Biochemist: The site on our target, a DUF736 domain-containing protein from Asticcacaulis, mixes aromatic and aliphatic side chains on its strands with charged and polar ones in its loops. How does a nanobody cover the greasy parts without burying a charge that has no partner?

The target sequence is: MSIIGTFVKSDSGYTGNVKTVNLNFKVRLSPIENPSKDGPQFRAYSGPAEIGAGWARTAENSREYISLKLDDPSFVAPIYASLFASDDGETYNLLWTRPQAK

The starting nanobody, numbered straight along the chain rather than by an antibody scheme, is: QVQLQESGGGLVQAGGSLRLSCAASGNTDNIIGMGWYRQAPGKEREFVAGILWGGGANYADSVKGRFTISRDNAKNTVYLQMNSLKPEDTAVYYCAVLKLVYGDPAKDIKYWGQGTQVTVSS

Co-folded model of the target and the binder:
């Protein structure tokens, strides 16, 4: 597993990036007004392109994280990653793990 | 799917120390955190300490400054160093693992260990 991005939180959502060996793009997570019960709470954008969605999740005892699905026709496969607040409380780390065959 | 092995519990006098350990084995893919919960007789299970792979350690207020959680990534193992133990810390301590469900970003799964008894005598 690896940190593939760094985000900051603002009143309008989250902004940051994805940086890997072959990927380098900006990401903006915009809140969805009145989200459906089991639907995402955020839409993910890179510039004008909608590239995915985010689901707010609670780790035990109120530690929150955002589960992301990012997908674009240029990707080999969807990127599933999780956004956690770092220890400084100011930044958020995007954690990716390699999927395993079932 | 994931197996959790706790150890390190026992009987200790107030003011003493214990070190719990929990090793995860089996399907350890997509683990994003591990932690400790406890349950005293007649009480609900409560959070004690946890460590997220992307976000560091977190503690319940009742144990801050006395307990320290640490992680050994090479062995999928977490430890709970418990210092300055009080009789109120007497409980069964459970290890927990938080896993993501790959391909379903709206879901996660928590796995529980069998628990280890900690008894602090006055």
């Amino acid at each position: 597993m690896s940190i593939i991005g760094t985000f900051v939180k603002s009143d309008s959502g989250y902004t940051g990036n994805v940086k890997t060996v072959n990927l380098n793009f900006k990401v903006r997570l915009s809140p969805i007004e009145n989200p459906s019960k089991d639907g995402p709470q955020f839409r993910a954008y890179s510039g004008p392109a909608e590239i995915g969605a985010g689901w707010a999740r609670t780790a035990e005892n109120s530690r929150e994280y955002i589960s992301l699905k990012l997908d674009d026709p240029s990707f080999v496969a969807p990127i599933y990653a999780s956004l956690f607040a770092s220890d400084d409380g100011e930044t958020y780390n995007l954690l990716w793990t390699r999927p395993q065959a079932k | 799917q994931v197996q959790l092995q706790e150890s390190g519990g026992g009987l200790v006098q107030a003011g003493g120390s214990l070190r719990l350990s929990c090793a995860a084995s089996g399907n350890t893919d997509n683990i994003i955190g591990m932690g400790w919960y406890r349950q005293a007789p007649g009480k609900e299970r409560e959070f004690v300490a946890g460590i997220l792979w992307g976000g560091g350690a977190n503690y319940a207020d009742s144990v801050k400054g006395r307990f320290t959680i640490s992680r050994d990534n090479a062995k999928n193992t977490v430890y709970l160093q418990m210092n300055s133990l009080k009789p109120e810390d007497t409980a069964v301590y459970y290890c927990a693992v938080l896993k993501l469900v790959y391909g379903d970003p709206a879901k996660d799964i928590k796995y529980w260990g069998q628990g280890t008894q900690v008894t602090v005598s006055s």

Structural biologist: Every structure here is a model, and every effect on binding is a prediction drawn from those models, with nothing measured. Each round is compared with the incumbent, the best design so far. At first that is the starting nanobody, which the models cannot place on the target with confidence.

Biochemist: Round one combines I32->R in CDR1, L52->Y in CDR2 and P105->W in CDR3. What happens?

Structural biologist: The modelled interface deteriorates. All three side chains grow and one gains a charge, but with no reliable pose before or after, none can be singled out.

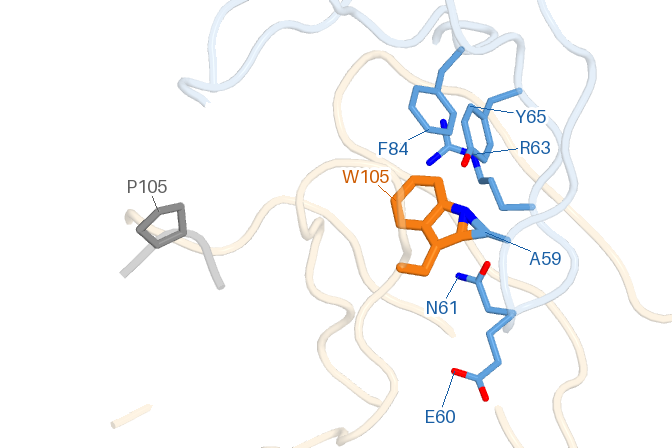
P105->W near target R63, Y65 and F84, with the old binder laid onto the new pose, the old side chain gray, the new one orange and target residues blue. Throughout, dashed lines are the polar contacts of just the one model drawn; the description keeps to bonds found in a majority of the models.

Biochemist: What about G54->K in CDR2?

Structural biologist: Predicted binding is reduced. Lysine adds a long, charged side chain and restricts a flexible backbone. Either could matter, but the placement remains uncertain.

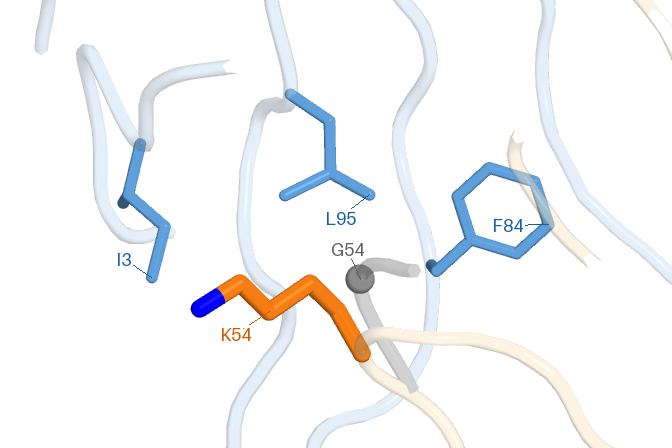
G54->K with target I3, F84 and L95.

Biochemist: Round three is L98->Y in CDR3.

Structural biologist: It comes out behind in the prediction. A branched aliphatic group becomes a larger aromatic one, and there are no trustworthy contacts to explain the loss.

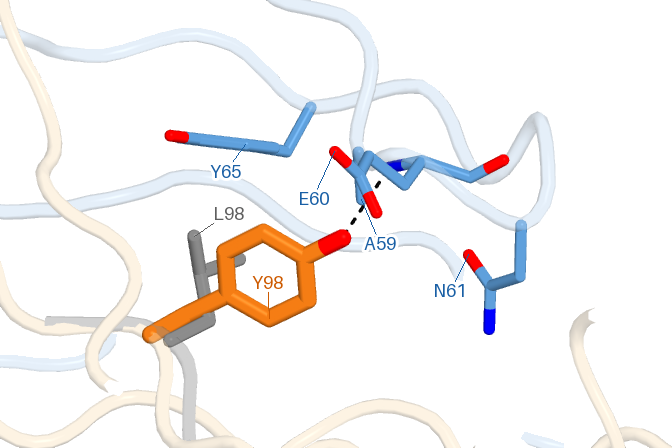
L98->Y with target A59, E60, N61 and Y65.

Biochemist: And I32->Y on its own?

Structural biologist: That is predicted to weaken binding. The ring may be too bulky for this CDR1 position, though without a settled pose that is a guess.

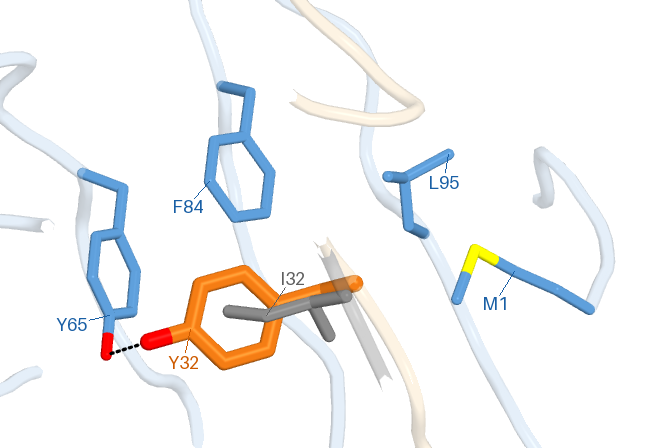
I32->Y with target M1, Y65, F84 and L95.

Biochemist: How does G56->F in CDR2 fare?

Structural biologist: It is predicted to be damaging. Phenylalanine offers hydrophobic surface but needs far more room than glycine, and the nanobody still finds no definite position.

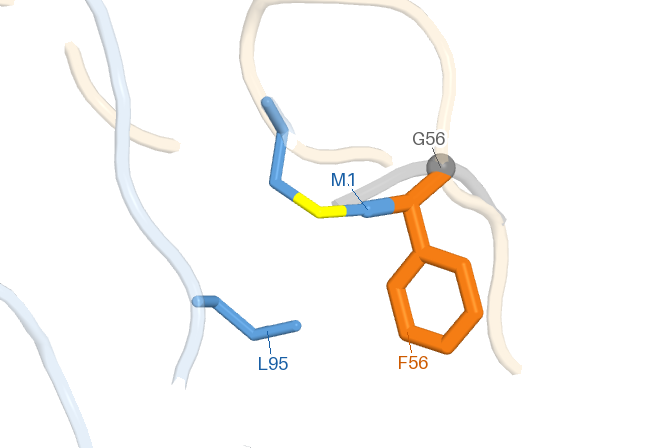
G56->F near target M1 and L95, with the old binder laid onto the new pose.

Biochemist: And its neighbour, G55->L?

Structural biologist: Predicted binding falls, again without a dependable pose. Replacing any of glycines 54 to 56 has now cost something, so perhaps this loop needs their small size or backbone freedom.

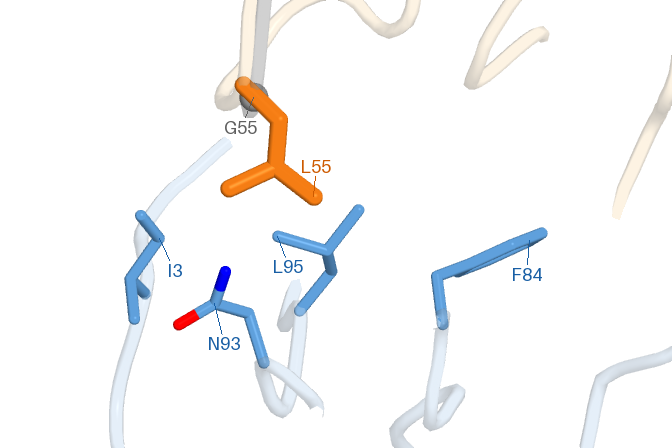
G55->L near target I3, F84, N93 and L95, with the old binder laid onto the new pose.

Biochemist: Round seven puts G103->D into CDR3.

Structural biologist: The modelled interface gets worse. A carboxylate is costly to pull out of water unless it finds a partner, and the models are too uncertain to show whether it does.

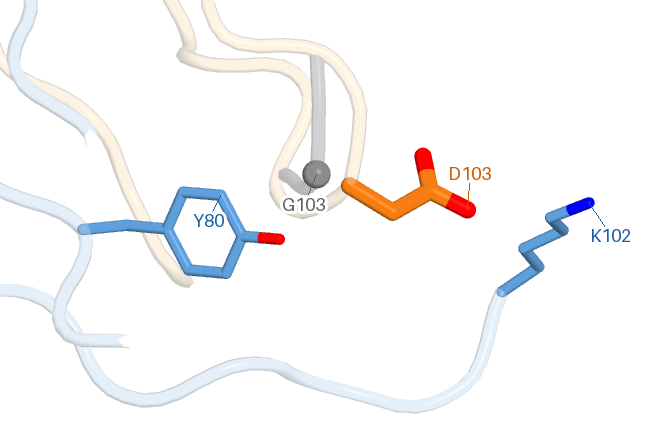
G103->D with target Y80 and K102.

Biochemist: What does A106->Y do in the same loop?

Structural biologist: It falls behind the incumbent in the prediction. A methyl group becomes a phenol ring, but neither version docks convincingly, so the cause stays open.

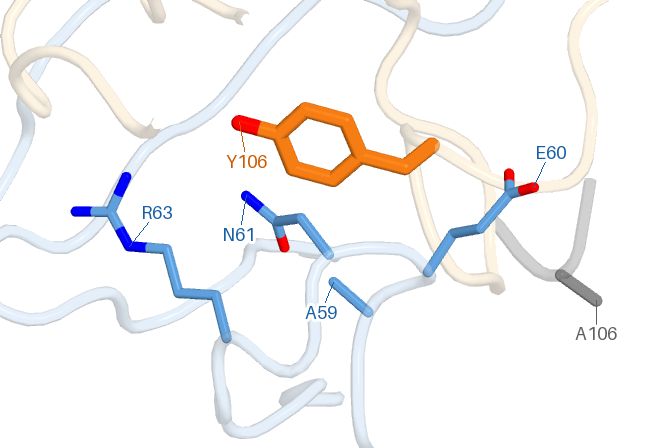
A106->Y near target A59, E60, N61 and R63, with the old binder laid onto the new pose.

Biochemist: Next come D29->S, N30->R and I31->P, all in CDR1.

Structural biologist: Together they are predicted to weaken binding. The loop turns more positive and its backbone more constrained, with no reliable contacts to separate those effects. The starting sequence remains the incumbent.

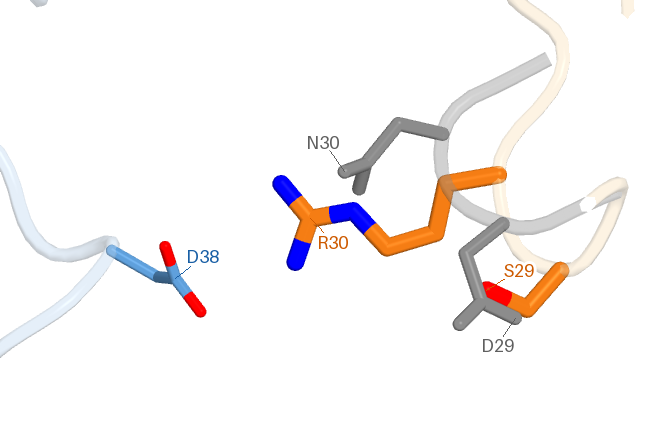
N30->R and D29->S near target D38, with the old binder laid onto the new pose.

Biochemist: Round ten is N58->Q in CDR2.

Structural biologist: It is predicted to be tolerated, with binding about unchanged. There are now contacts to describe: the longer amide hydrogen-bonds to target N61 and rests against target R63. They bring no clear gain, so N58 stays.

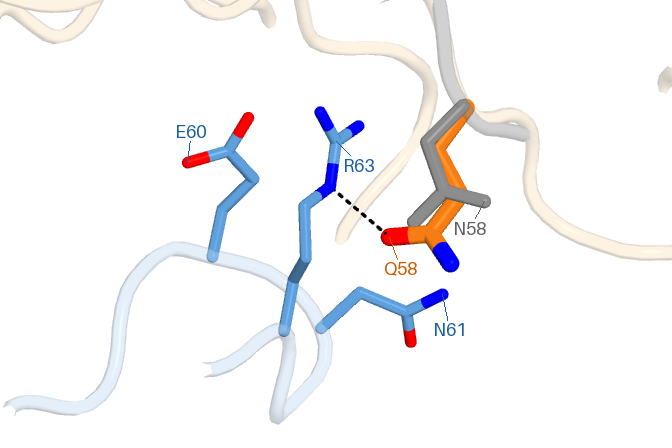
N58->Q with target E60, N61 and R63.

Biochemist: What about L100->P in CDR3?

Structural biologist: The modelled interface improves, and this becomes the incumbent. The proline makes no consistent contact with the target, yet the nanobody now has a defined pose. Proline restricts the backbone, so I would infer that it favors a CDR3 shape that fits.

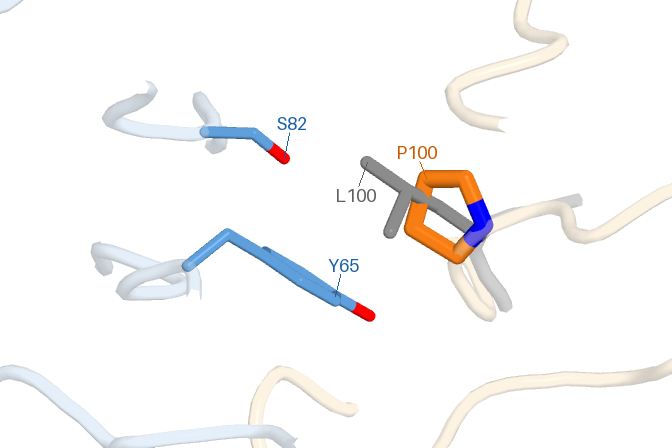
L100->P with target Y65 and S82.

Biochemist: On that background, round twelve makes N58->E in CDR2, with G103->F and D108->G in CDR3.

Structural biologist: Predicted binding is sharply reduced, and the pose is lost. In the incumbent, binder N58 lies against target R63, and binder G103 just grazes target Y80. Binder D108 forms a salt bridge with target R57 and a hydrogen bond to target Y65. Glycine cannot replace that carboxylate, which makes its removal a plausible cause, but the added charge at 58 or ring at 103 could also contribute. None is kept.

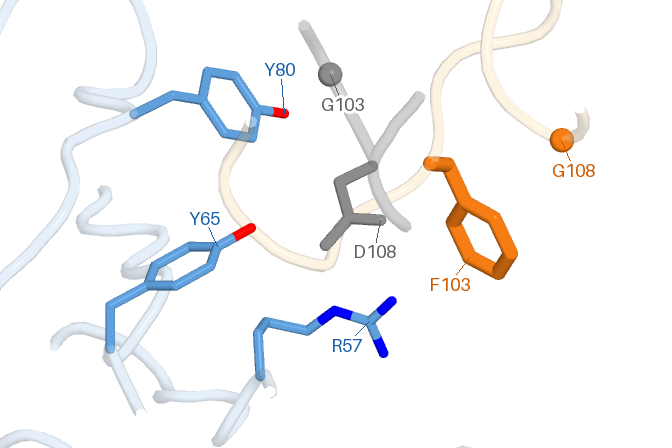
G103->F and D108->G near target R57, Y65 and Y80, with the variant laid onto the earlier design's pose.

Biochemist: And Y102->S in CDR3?

Structural biologist: That is predicted to strengthen binding, and it is carried forward. The tyrosine lay against target Y80 and P99, whereas the serine sits against target Q100 and hydrogen-bonds to its backbone. Elsewhere, binder N30 gains a hydrogen bond to the backbone of target R98, and binder I32 reaches target L95. Binder P105 trades packing on target S67 for target K69. The small polar residue seems to let the neighbouring loops settle differently.

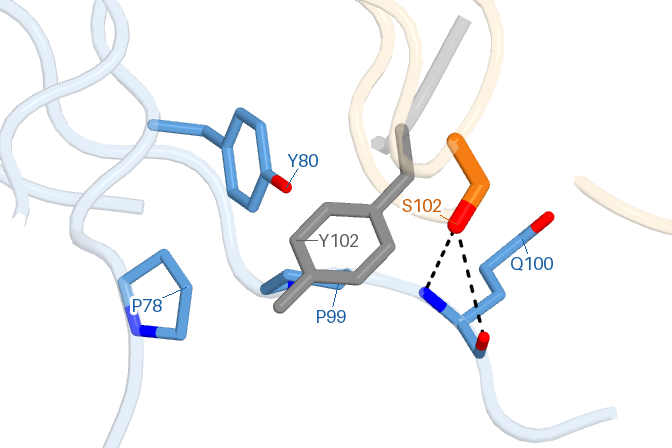
Y102->S with target P78, Y80, P99 and Q100.

Biochemist: Round fourteen returns to CDR1 with I32->L.

Structural biologist: It comes out ahead in the prediction and joins the incumbent. Isoleucine touched target Y65, F84 and L95, while leucine keeps the aromatic partners and gives up L95, so the contacts alone do not explain the gain. Moving the branch point outward may fit those rings better. Tyrosine's earlier loss is consistent with a preference for a moderate aliphatic group, though it came on a different background.

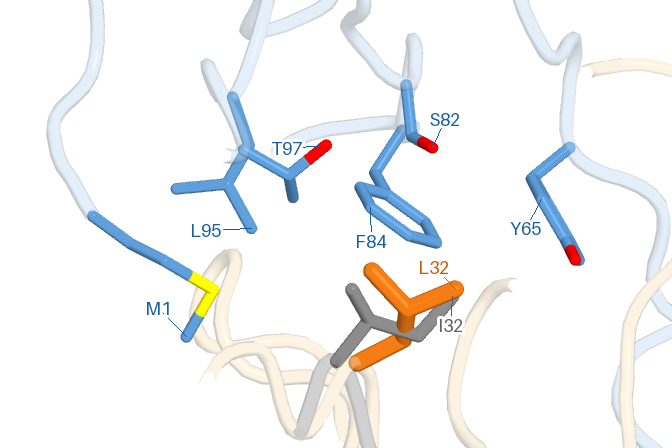
I32->L with target Y65, F84 and L95.

Biochemist: What of L52->Y and A57->S in CDR2, together with K110->L in CDR3?

Structural biologist: The combination is predicted to be advantageous, and all three are kept. Binder L52 packed against target A59, R63 and F84. Tyrosine leaves A59, keeps the others and adds a hydrogen bond to the backbone of R63. Binder A57 only brushed target R63 and D87, whereas S57 hydrogen-bonds to both through its own backbone. At 110, lysine's hydrogen bond to the backbone of target A59 gives way to leucine packing on A59 and E60.

The framework joins in too. Binder Y37 hydrogen-bonds to the backbone of target A59 and packs against E60, while binder R45 forms a salt bridge with E60. In exchange, binder F47 leaves target E60, binder L98 leaves target A59, and binder G56 loses its backbone hydrogen bond to target R63. The nanobody appears to grip this target loop in a new way, but no single change can take the credit. L52->Y was also in the losing set of round one, with other partners.

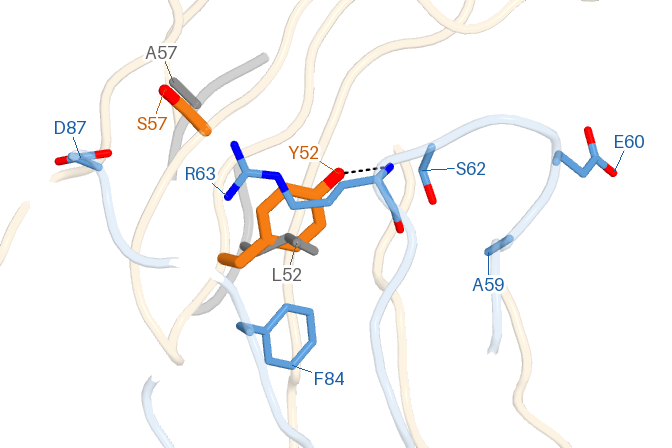
L52->Y and A57->S with target A59, R63, F84 and D87.

Biochemist: Round sixteen brings N30->Y and L32->N in CDR1, plus G56->L in CDR2.

Structural biologist: The modelled interface deteriorates badly, leaving no credible pose. Binder N30 had packed on target T97 and hydrogen-bonded to the backbone of R98. Binder L32 had covered target Y65 and F84, and the backbone of binder G56 had bonded to target D87. A polar amide seems a poor match for those rings, and the bulkier residues could disrupt either hydrogen bond, but their shares are unknown. The incumbent stands.

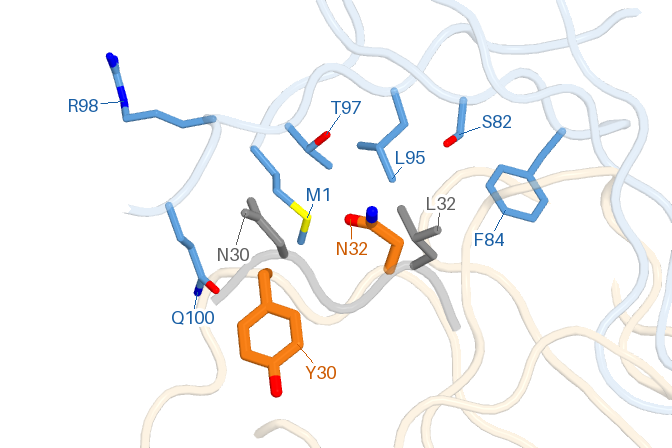
N30->Y and L32->N near target F84, T97 and R98, with the variant laid onto the earlier design's pose.

Biochemist: Which design is best overall?

Structural biologist: The one from round fifteen, carrying I32->L, L52->Y, A57->S, L100->P, Y102->S and K110->L. Its predicted binding is far better than the start's, and its modelled interface is confident.

Its sequence is: QVQLQESGGGLVQAGGSLRLSCAASGNTDNILGMGWYRQAPGKEREFVAGIYWGGGSNYADSVKGRFTISRDNAKNTVYLQMNSLKPEDTAVYYCAVLKPVSGDPAKDILYWGQGTQVTVSS

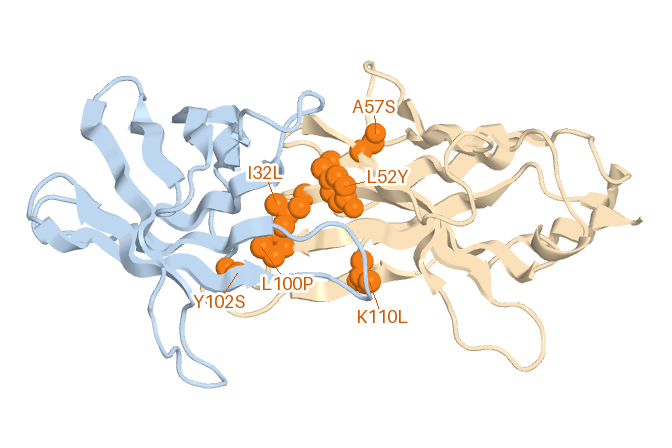
The whole final complex, with the target pale blue, the binder pale orange and side chains that differ from the start as orange spheres.

Biochemist: So what does this target want from a binder?

Structural biologist: The predictions favor shape-matched hydrophobic packing on its strands. Binder L32 and L98 meet target Y65, binder L32 and Y52 meet target F84, and compact P105 and A106 lie on target W55. Charges have partners, with binder D108 facing target R57 and binder R45 facing target E60, which is also flanked by binder Y37, L110 and W112.

Hydrogen bonds involving backbone hold the target's loops, through binder N30, Y37, Y52, G56, S57 and S102. The best-supported choices, each tested alone, are leucine at 32, small polar serine at 102 and proline at 100, which ends up against target T97.

The predictions argue against replacing glycines 54 to 56 with large residues, or putting tyrosine at 32, 98 or 106, though those single changes were judged before a pose emerged. On the evidence of combined changes only, they also favor keeping the carboxylate at 108 and avoiding a polar residue at 32.